# Mutating a nanobody against a mycobacterial amidase

The target is a protein annotated as an amidase from an unclassified Mycobacterium, possibly just one domain of it.

Target sequence: MTRKHLVWLALGVLVLAGCSTSRPSAGVGAPSVSMSATAPAGPVSGNQVNIDEFAFVPLTLTVAAGTTVTWTNHDEEPHTVAASDGSFRSPGMGTGGTFSHTFSAPGKFDYICSIHPMMHGTVVVTS

The binder is a 113-residue nanobody, and both chains are numbered sequentially rather than by an antibody scheme.

Starting sequence: QVQLQESGGGLVQPGGSLRLSCAASGTMSRTGGLGWYRQAPGKERELVASINGGDNTYYAESVEGRFTISRDNVKNTLYLQMNSLKPEDTAMYYCRDYRHKSWGQGTQVTVSS

This is the structural model for those sequences.
Amino acid sequence: MTRKHLVWLALGVLVLAGCSTSRPSAGVGAPSVSMSATAPAGPVSGNQVNIDEFAFVPLTLTVAAGTTVTWTNHDEEPHTVAASDGSFRSPGMGTGGTFSHTFSAPGKFDYICSIHPMMHGTVVVTS
Amino acid sequence: QVQLQESGGGLVQPGGSLRLSCAASGTMSRTGGLGWYRQAPGKERELVASINGGDNTYYAESVEGRFTISRDNVKNTLYLQMNSLKPEDTAMYYCRDYRHKSWGQGTQVTVSS
Repeated sequence: MTRKHLVWLALGVLVLAGCSTSRPSAGVGAPSVSMSATAPAGPVSGNQVNIDEFAFVPLTLTVAAGTTVTWTNHDEEPHTVAASDGSFRSPGMGTGGTFSHTFSAPGKFDYICSIHPMMHGTVVVTS
Repeated sequence: QVQLQESGGGLVQPGGSLRLSCAASGTMSRTGGLGWYRQAPGKERELVASINGGDNTYYAESVEGRFTISRDNVKNTLYLQMNSLKPEDTAMYYCRDYRHKSWGQGTQVTVSS
């Protein structure tokens, strides 16, 4: 639970006399259907890689130069992202942990999990 | 809890072949990754080969081209086919289930002329 500044939106209706909120426009935890070990089904889109079941998804990601790619670990085991050419290396990522890297130059960047090296991935960076 | 048991080790001449098996007491269809490790006398245990559920594999440089890791999800068994064996392959071989953090008790492979 985050103590966001939004919590301070007390509009004088602080007293919840109506025991049930009949249809609030907001006020529910956004990811109520995507909690626990099943992470939200965020789109596997052009700049995100999910780590799930000891695999990088997608296996190959194609992005334009200047794109920041974000890895998110959905496994309970820790994982890393380590480029084969040494150009980037994450710390260990626990469950829900993320790592981001900005690819400024075109190229093909193979990487592994350094803990579980059968886990392979590739980022292809275009002009 | 998954318990693992290796078998198939033995004494073999250089150039020979062995196939190791690792049987699991639980289902490996829920494991995210499996590996074969080895430990020679006086050395640390080292990763030889590993495989995930998508059939992505890793092989140590010293065994690539000679060893093949595979799994049979129906039989709940992990395999290591070892061809062109060398004296340097002499070690106790262990299987590992990463998700259950389990080790087998090991099977000895001895390559000697």

The site is mostly loops. The target's Phe54, His116, Pro117 and Met118 offer a largely nonpolar surface, with acidic Glu53, Asp75, Glu76 and Glu77 nearby and Ala55 and His120 on strands. All structures and effects on binding here are computed, and none has been tested experimentally.

Each variant is made from the best design so far, the parent, and compared with it.

## Tyrosine 58 to lysine, tyrosine 98 to tryptophan

Mutating tyrosine 58 to lysine and tyrosine 98 to tryptophan gives a much weaker predicted binder. In the parent, Tyr58 of CDR2 lies against target Pro117 and Met118, and Tyr98 of CDR3 against target Phe54, His116 and Met118. The variant cannot be placed reliably, and either mutation could be responsible.

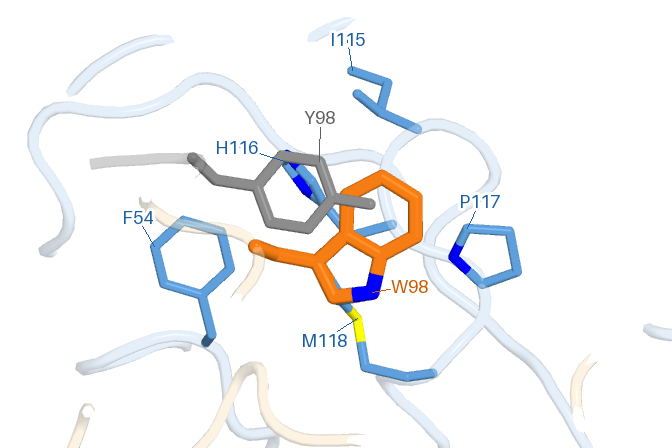
Tyrosine 98 to tryptophan near target Phe54, His116 and Met118, with the old side chain gray, the new one orange and target residues blue. These views use one predicted model apiece and draw its polar contacts as dashes; the text goes by what most predictions agree on, which may be fewer bonds.

## Glycine 33 to alanine, threonine 57 to isoleucine

With glycine 33 to alanine and threonine 57 to isoleucine, predicted binding is tighter. In CDR1, Ala33 rests against target Phe54 and Met118, which glycine only grazed, while Ile57 in CDR2 stays peripheral. The added methyl may fill a small gap, though the mutations are not separated here. Both carry forward.

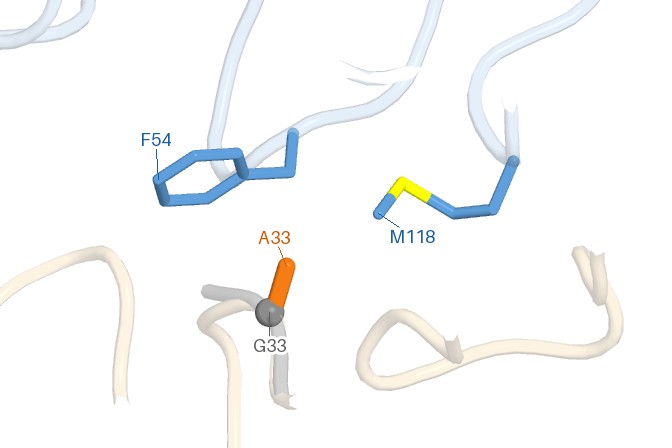
Glycine 33 to alanine beside target Phe54 and Met118, with the old binder laid onto the new pose.

## Tyrosine 58 to asparagine

There is reason to expect that tyrosine 58 to asparagine makes binding far weaker. No dependable pose emerges. A short polar amide is presumably a poor substitute for the ring covering target Pro117 and Met118.

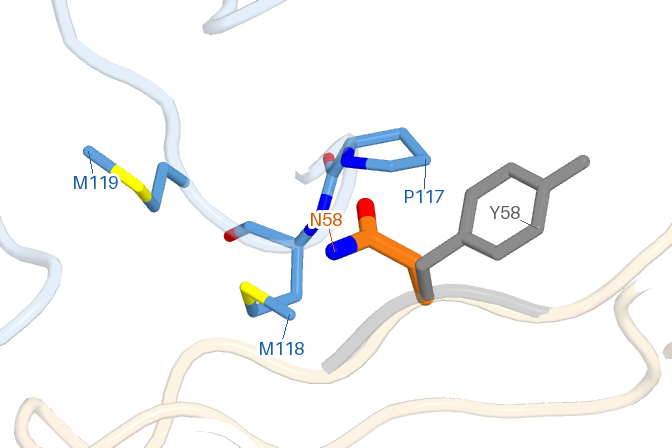
Tyrosine 58 to asparagine near target Pro117 and Met118, laid onto the parent's pose.

## Tyrosine 98 to glutamine

In predicted binding, tyrosine 98 to glutamine is a large step backward. The binder's placement becomes uncertain, perhaps because a flexible polar side chain offers too little nonpolar surface to target Phe54 and its neighbors.

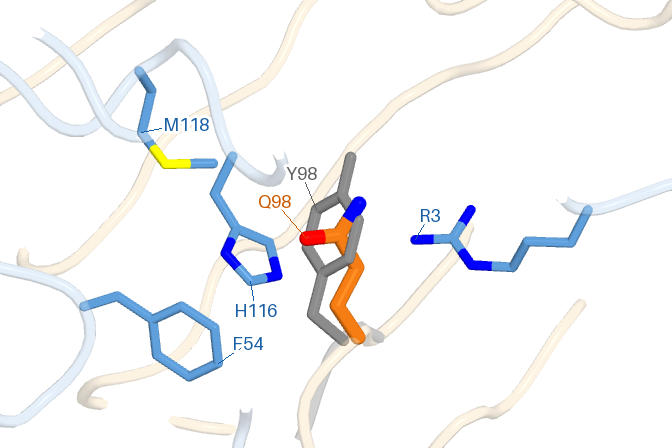
Tyrosine 98 to glutamine near target Phe54, His116 and Met118, laid onto the parent's pose.

## Tyrosine 58 to tryptophan

With tyrosine 58 to tryptophan, the modeled binder holds the target less firmly. The indole still meets target Pro117 and Met118, so the contacts do not explain the loss. A ring seems to preserve the pose, but tyrosine's shape may fit better.

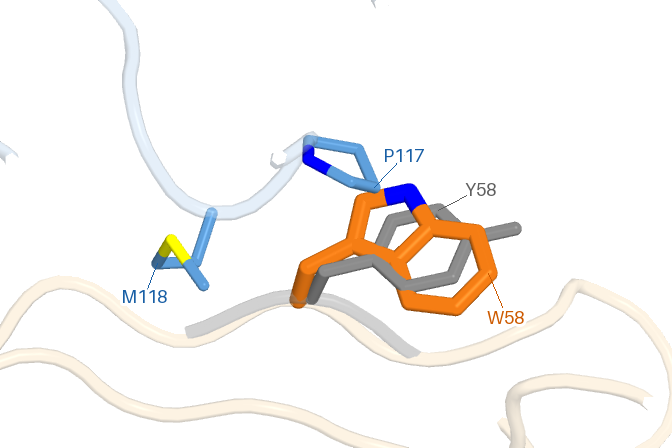
Tyrosine 58 to tryptophan beside target Pro117 and Met118.

## Glycine 32 to arginine

The glycine 32 to arginine variant is predicted to show stronger binding than the parent. The contacts do not say why: Gly32 in CDR1 brushed target Phe54, Arg32 has no persistent partner, and Ala33 loses target Met118. Positive charge near an acidic site, or a less flexible loop, might help. Arg32 carries forward.

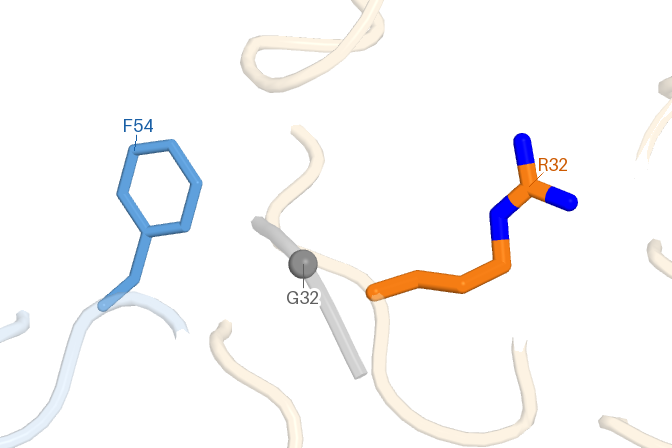
Glycine 32 to arginine near target Phe54.

## Glycine 54 to leucine

Mutating the binder's glycine 54 to leucine gives about an equally effective binder, by prediction. This CDR2 position had no lasting contact, and leucine now reaches target Ala55. That small nonpolar contact apparently adds little, and the parent stays.

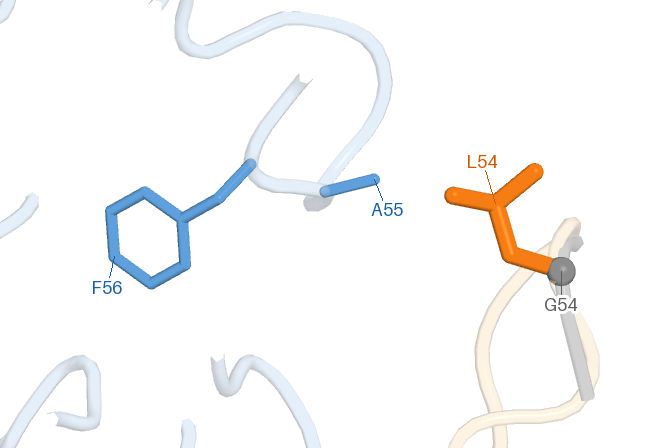
Glycine 54 to leucine near target Ala55 and Phe56, with the old binder laid onto the new pose.

## Arginine 99 to proline

With arginine 99 to proline, computed binding is looser. Arg99 in CDR3 leans on target Phe54 and forms salt bridges with target Asp75 and Glu77. Proline keeps only the Phe54 contact, which suggests that the charge matters, although proline also constrains the backbone.

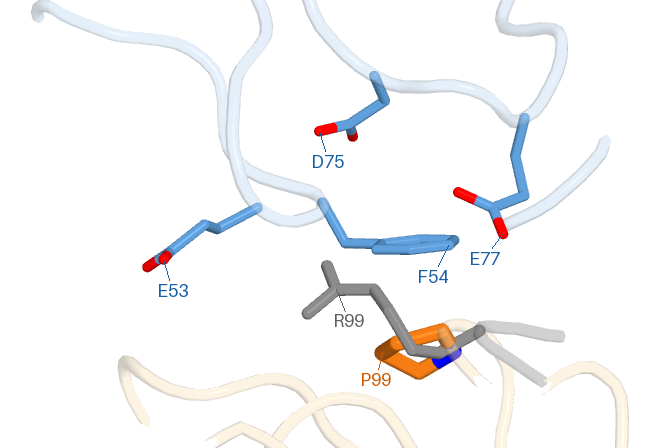
Arginine 99 to proline near target Phe54, Asp75 and Glu77.

## Asparagine 52 to methionine, arginine 99 to phenylalanine

Asparagine 52 to methionine with arginine 99 to phenylalanine is expected to make binding far weaker. The complex no longer models convincingly. Asn52 in CDR2 hydrogen-bonds to the backbone of target Phe54 and contacts target Met118. Nonpolar replacements suit neither that bond nor Arg99's salt bridges, so either mutation could contribute.

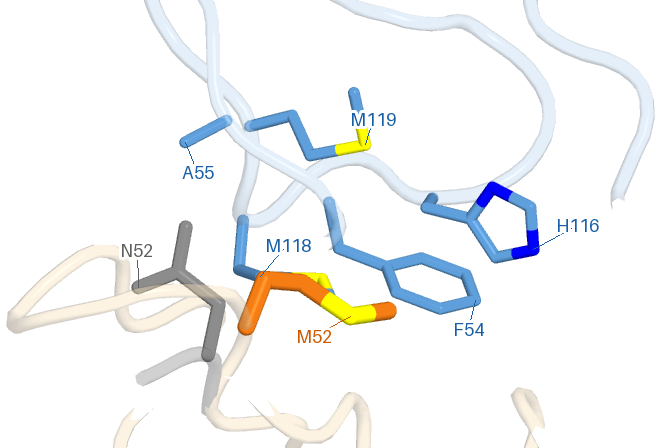
Asparagine 52 to methionine near target Phe54 and Met118, laid onto the parent's pose.

## Serine 50 to proline, asparagine 56 to threonine

Serine 50 to proline with asparagine 56 to threonine is a large predicted setback. Both original CDR2 residues skim target Met118, and Asn56 also skims target His120. The binder now docks differently, with Pro50 on target Phe54 and Thr56 on Met118. Proline may distort the base of CDR2, but its effect is not isolated.

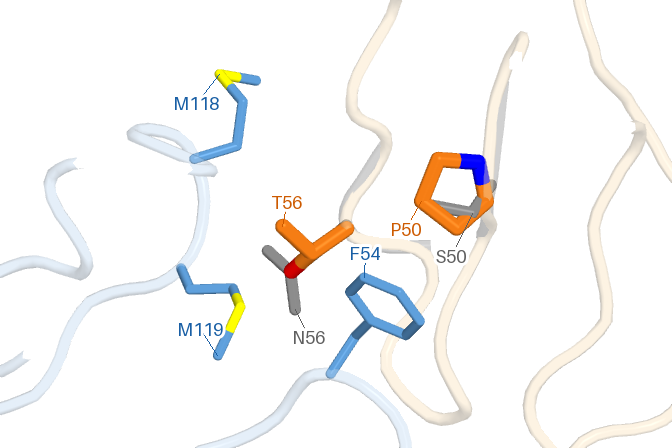
Serine 50 to proline and asparagine 56 to threonine near target Phe54 and Met118, with the old binder laid onto the new pose.

## Asparagine 52 to valine

With asparagine 52 to valine, the modeled binder holds the target far less firmly. It finds no trustworthy pose. Like methionine, valine has no amide to offer the backbone of target Phe54, so that hydrogen bond probably helps position CDR2.

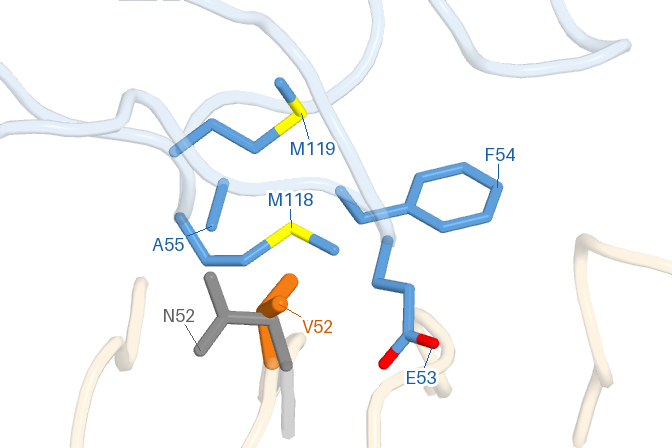
Asparagine 52 to valine near target Phe54 and Met118, laid onto the parent's pose.

## Tyrosine 58 to alanine, arginine 99 to threonine

The variant with tyrosine 58 to alanine and arginine 99 to threonine is expected to bind much more weakly. Ala58 keeps target Pro117 but loses Met118, and Thr99 forms no salt bridges, only grazing target Phe54 and Glu77. The pose shifts, and new contacts, including a hydrogen bond from Asn56 to the backbone of target Met118, apparently cannot compensate.

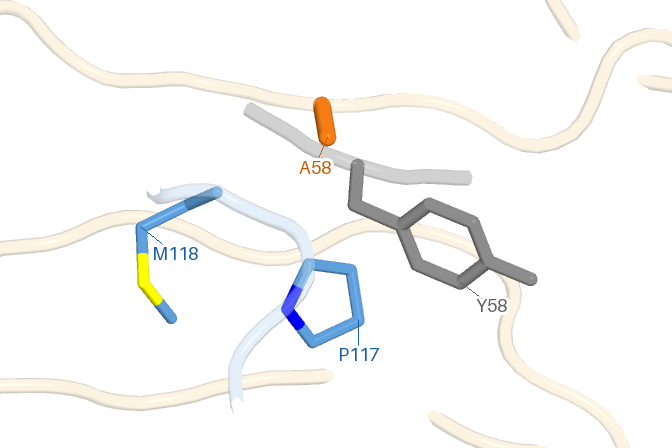
Tyrosine 58 to alanine beside target Pro117 and Met118.

## Tyrosine 98 to tryptophan

On its own, tyrosine 98 to tryptophan gives a much weaker predicted binder. Trp98 retains target Met118 but loses Phe54 and His116. The binder slides, gaining contacts with target Glu53 and Leu59 while its Tyr58 and framework Leu47 leave target Pro117. This parent seems unable to accommodate the larger ring in place.

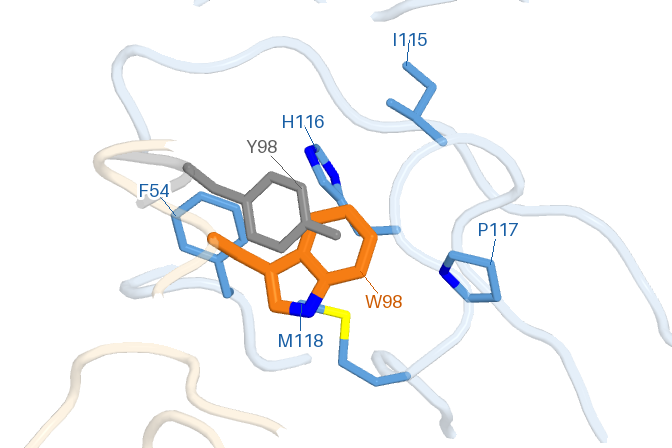
Tyrosine 98 to tryptophan near target Phe54, His116, Pro117 and Met118.

## Asparagine 56 to glutamine, tyrosine 98 to leucine

With asparagine 56 to glutamine and tyrosine 98 to leucine, predicted binding is tighter. In a shifted pose, Gln56 lies along target His120 and hydrogen-bonds to its backbone, where the shorter asparagine made only glancing contact. Leu98 keeps just target Phe54 of tyrosine's partners. The extra reach at 56 may outweigh that loss, and both mutations carry forward.

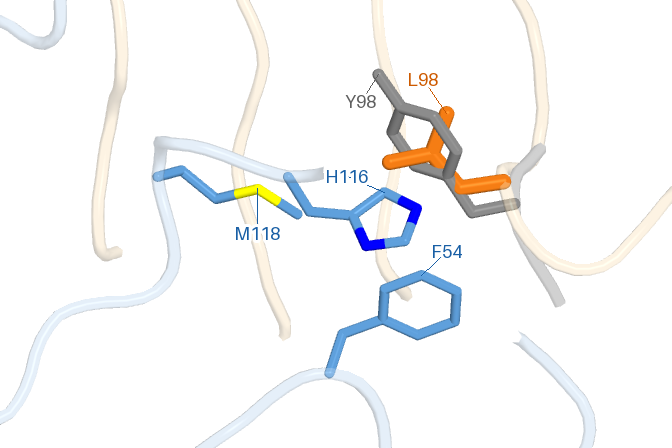
Tyrosine 98 to leucine near target Phe54, His116 and Met118, with the old binder laid onto the new pose.

## Isoleucine 57 to threonine, leucine 98 to tryptophan

Isoleucine 57 to threonine with leucine 98 to tryptophan is expected to make binding neither stronger nor weaker. Either residue at 57 only brushes target Met118 and His120. Trp98 adds target His116 and Met118 to Phe54, and Arg99 gains a salt bridge with target Glu53. Tryptophan's fit therefore seems to depend on its surroundings, though the mutations could offset each other. The parent stays.

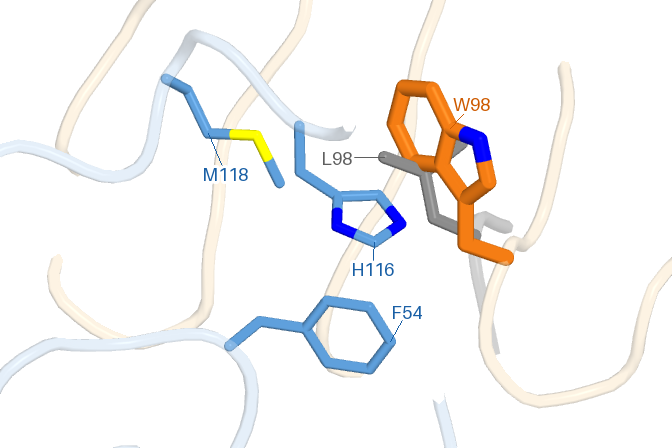
Leucine 98 to tryptophan near target Phe54, His116 and Met118.

## Serine 50 to tyrosine

In predicted binding, serine 50 to tyrosine is a major step backward. The variant has no well-defined pose. Serine sits at the edge of target Met118, where there is probably no room for a ring.

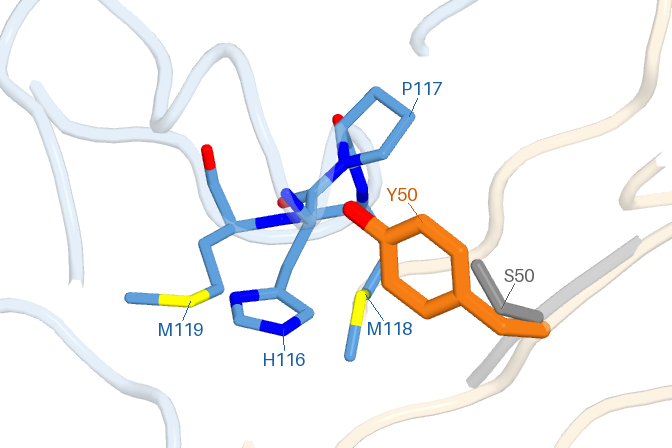
Serine 50 to tyrosine near target Pro117 and Met118, laid onto the parent's pose.

## Arginine 99 to leucine

With arginine 99 to leucine, the modeled binder holds the target less firmly. In this parent Arg99 lies against target Phe54 and Glu77, and leucine keeps only Phe54. The pose shifts and the binder's Lys101 pairs with Glu77, but a positive charge at 99 still appears preferable.

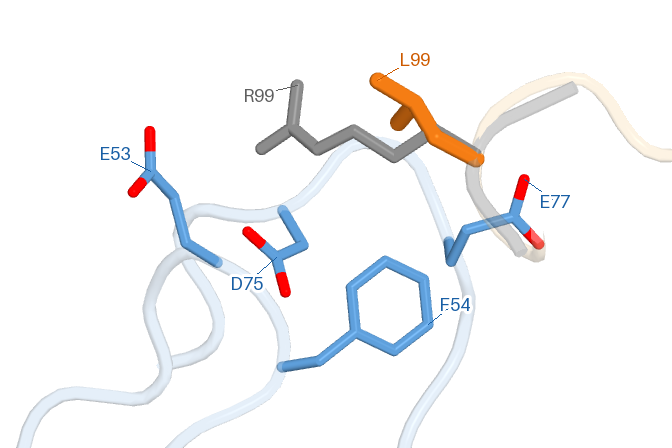
Arginine 99 to leucine near target Phe54, Asp75 and Glu77.

## Leucine 98 to tyrosine

The leucine 98 to tyrosine variant is predicted to show stronger binding than the parent. The restored ring spans target Phe54, His116 and Met118 again, where leucine reached only Phe54, and it carries forward. This design differs from the one before Gln56 and Leu98 only at position 56, so the earlier gain can now be traced to glutamine.

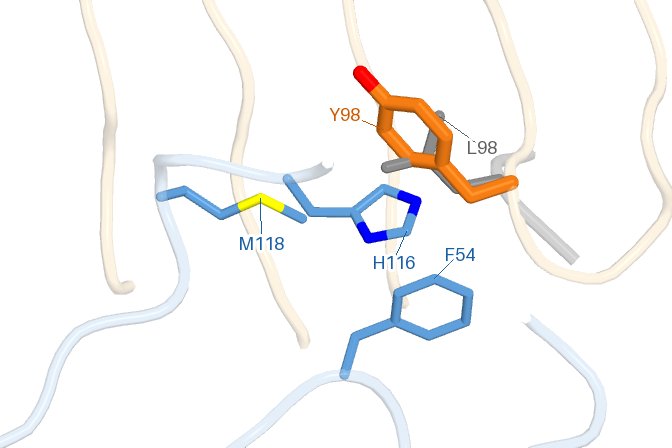
Leucine 98 to tyrosine near target Phe54, His116 and Met118.

## Tyrosine 98 to histidine

Mutating tyrosine 98 to histidine gives a weaker predicted binder. The smaller, more polar ring keeps target Phe54 and His116 but loses Met118, which plausibly accounts for the drop.

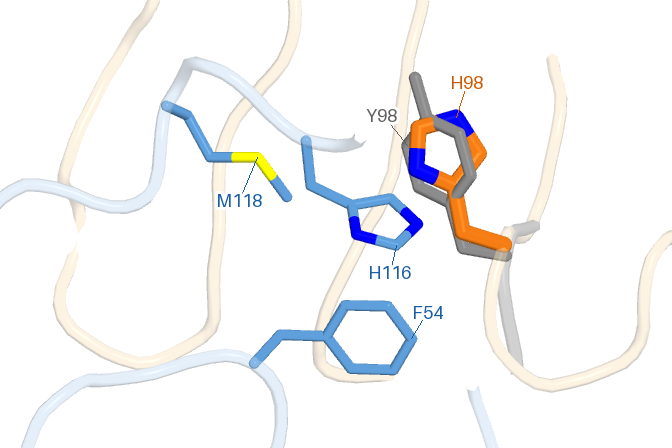
Tyrosine 98 to histidine near target Phe54, His116 and Met118, with the old binder laid onto the new pose.

## The resulting design

The best design carries glycine 32 to arginine, glycine 33 to alanine, asparagine 56 to glutamine and threonine 57 to isoleucine. It is predicted to bind far better than the start, with a confidently modeled interface.

Final sequence: QVQLQESGGGLVQPGGSLRLSCAASGTMSRTRALGWYRQAPGKERELVASINGGDQIYYAESVEGRFTISRDNVKNTLYLQMNSLKPEDTAMYYCRDYRHKSWGQGTQVTVSS

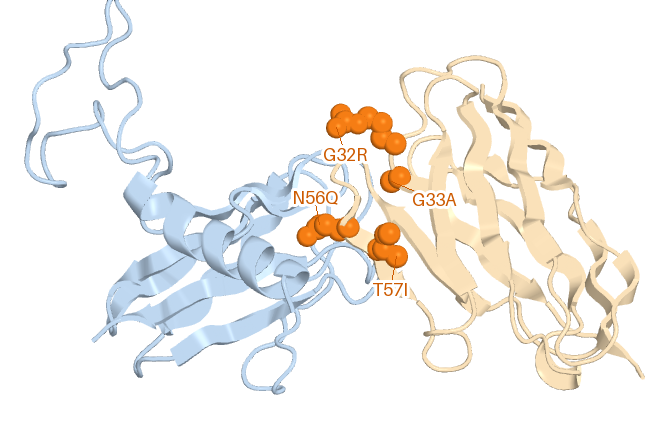
The final complex, with the target pale blue, the binder pale orange and side chains that differ from the start as orange spheres.

## What this target wants

The predictions favor two binder tyrosines over the target's nonpolar patch: Tyr98 across Phe54, His116 and Met118, and Tyr58 on Pro117 and Met118, with the binder's Leu47 also meeting Pro117. They favor small residues close to this patch, serine at 50 and probably alanine at 33.

Around that core, they favor amides that reach the target's backbone, with Asn52 bonding to Phe54 and Gln56 to His120. Positive charge suits the acidic loop, where the binder's Arg99 pairs with Asp75 and Lys101 with Glu76 in the final model. Arg32 helps without a clear structural explanation.

The predictions argue against replacing either tyrosine, even with another aromatic, and against a nonpolar residue at 52, bulk at 50 or an uncharged residue at 99. An added contact, such as leucine makes at binder position 54, does not by itself improve predicted binding.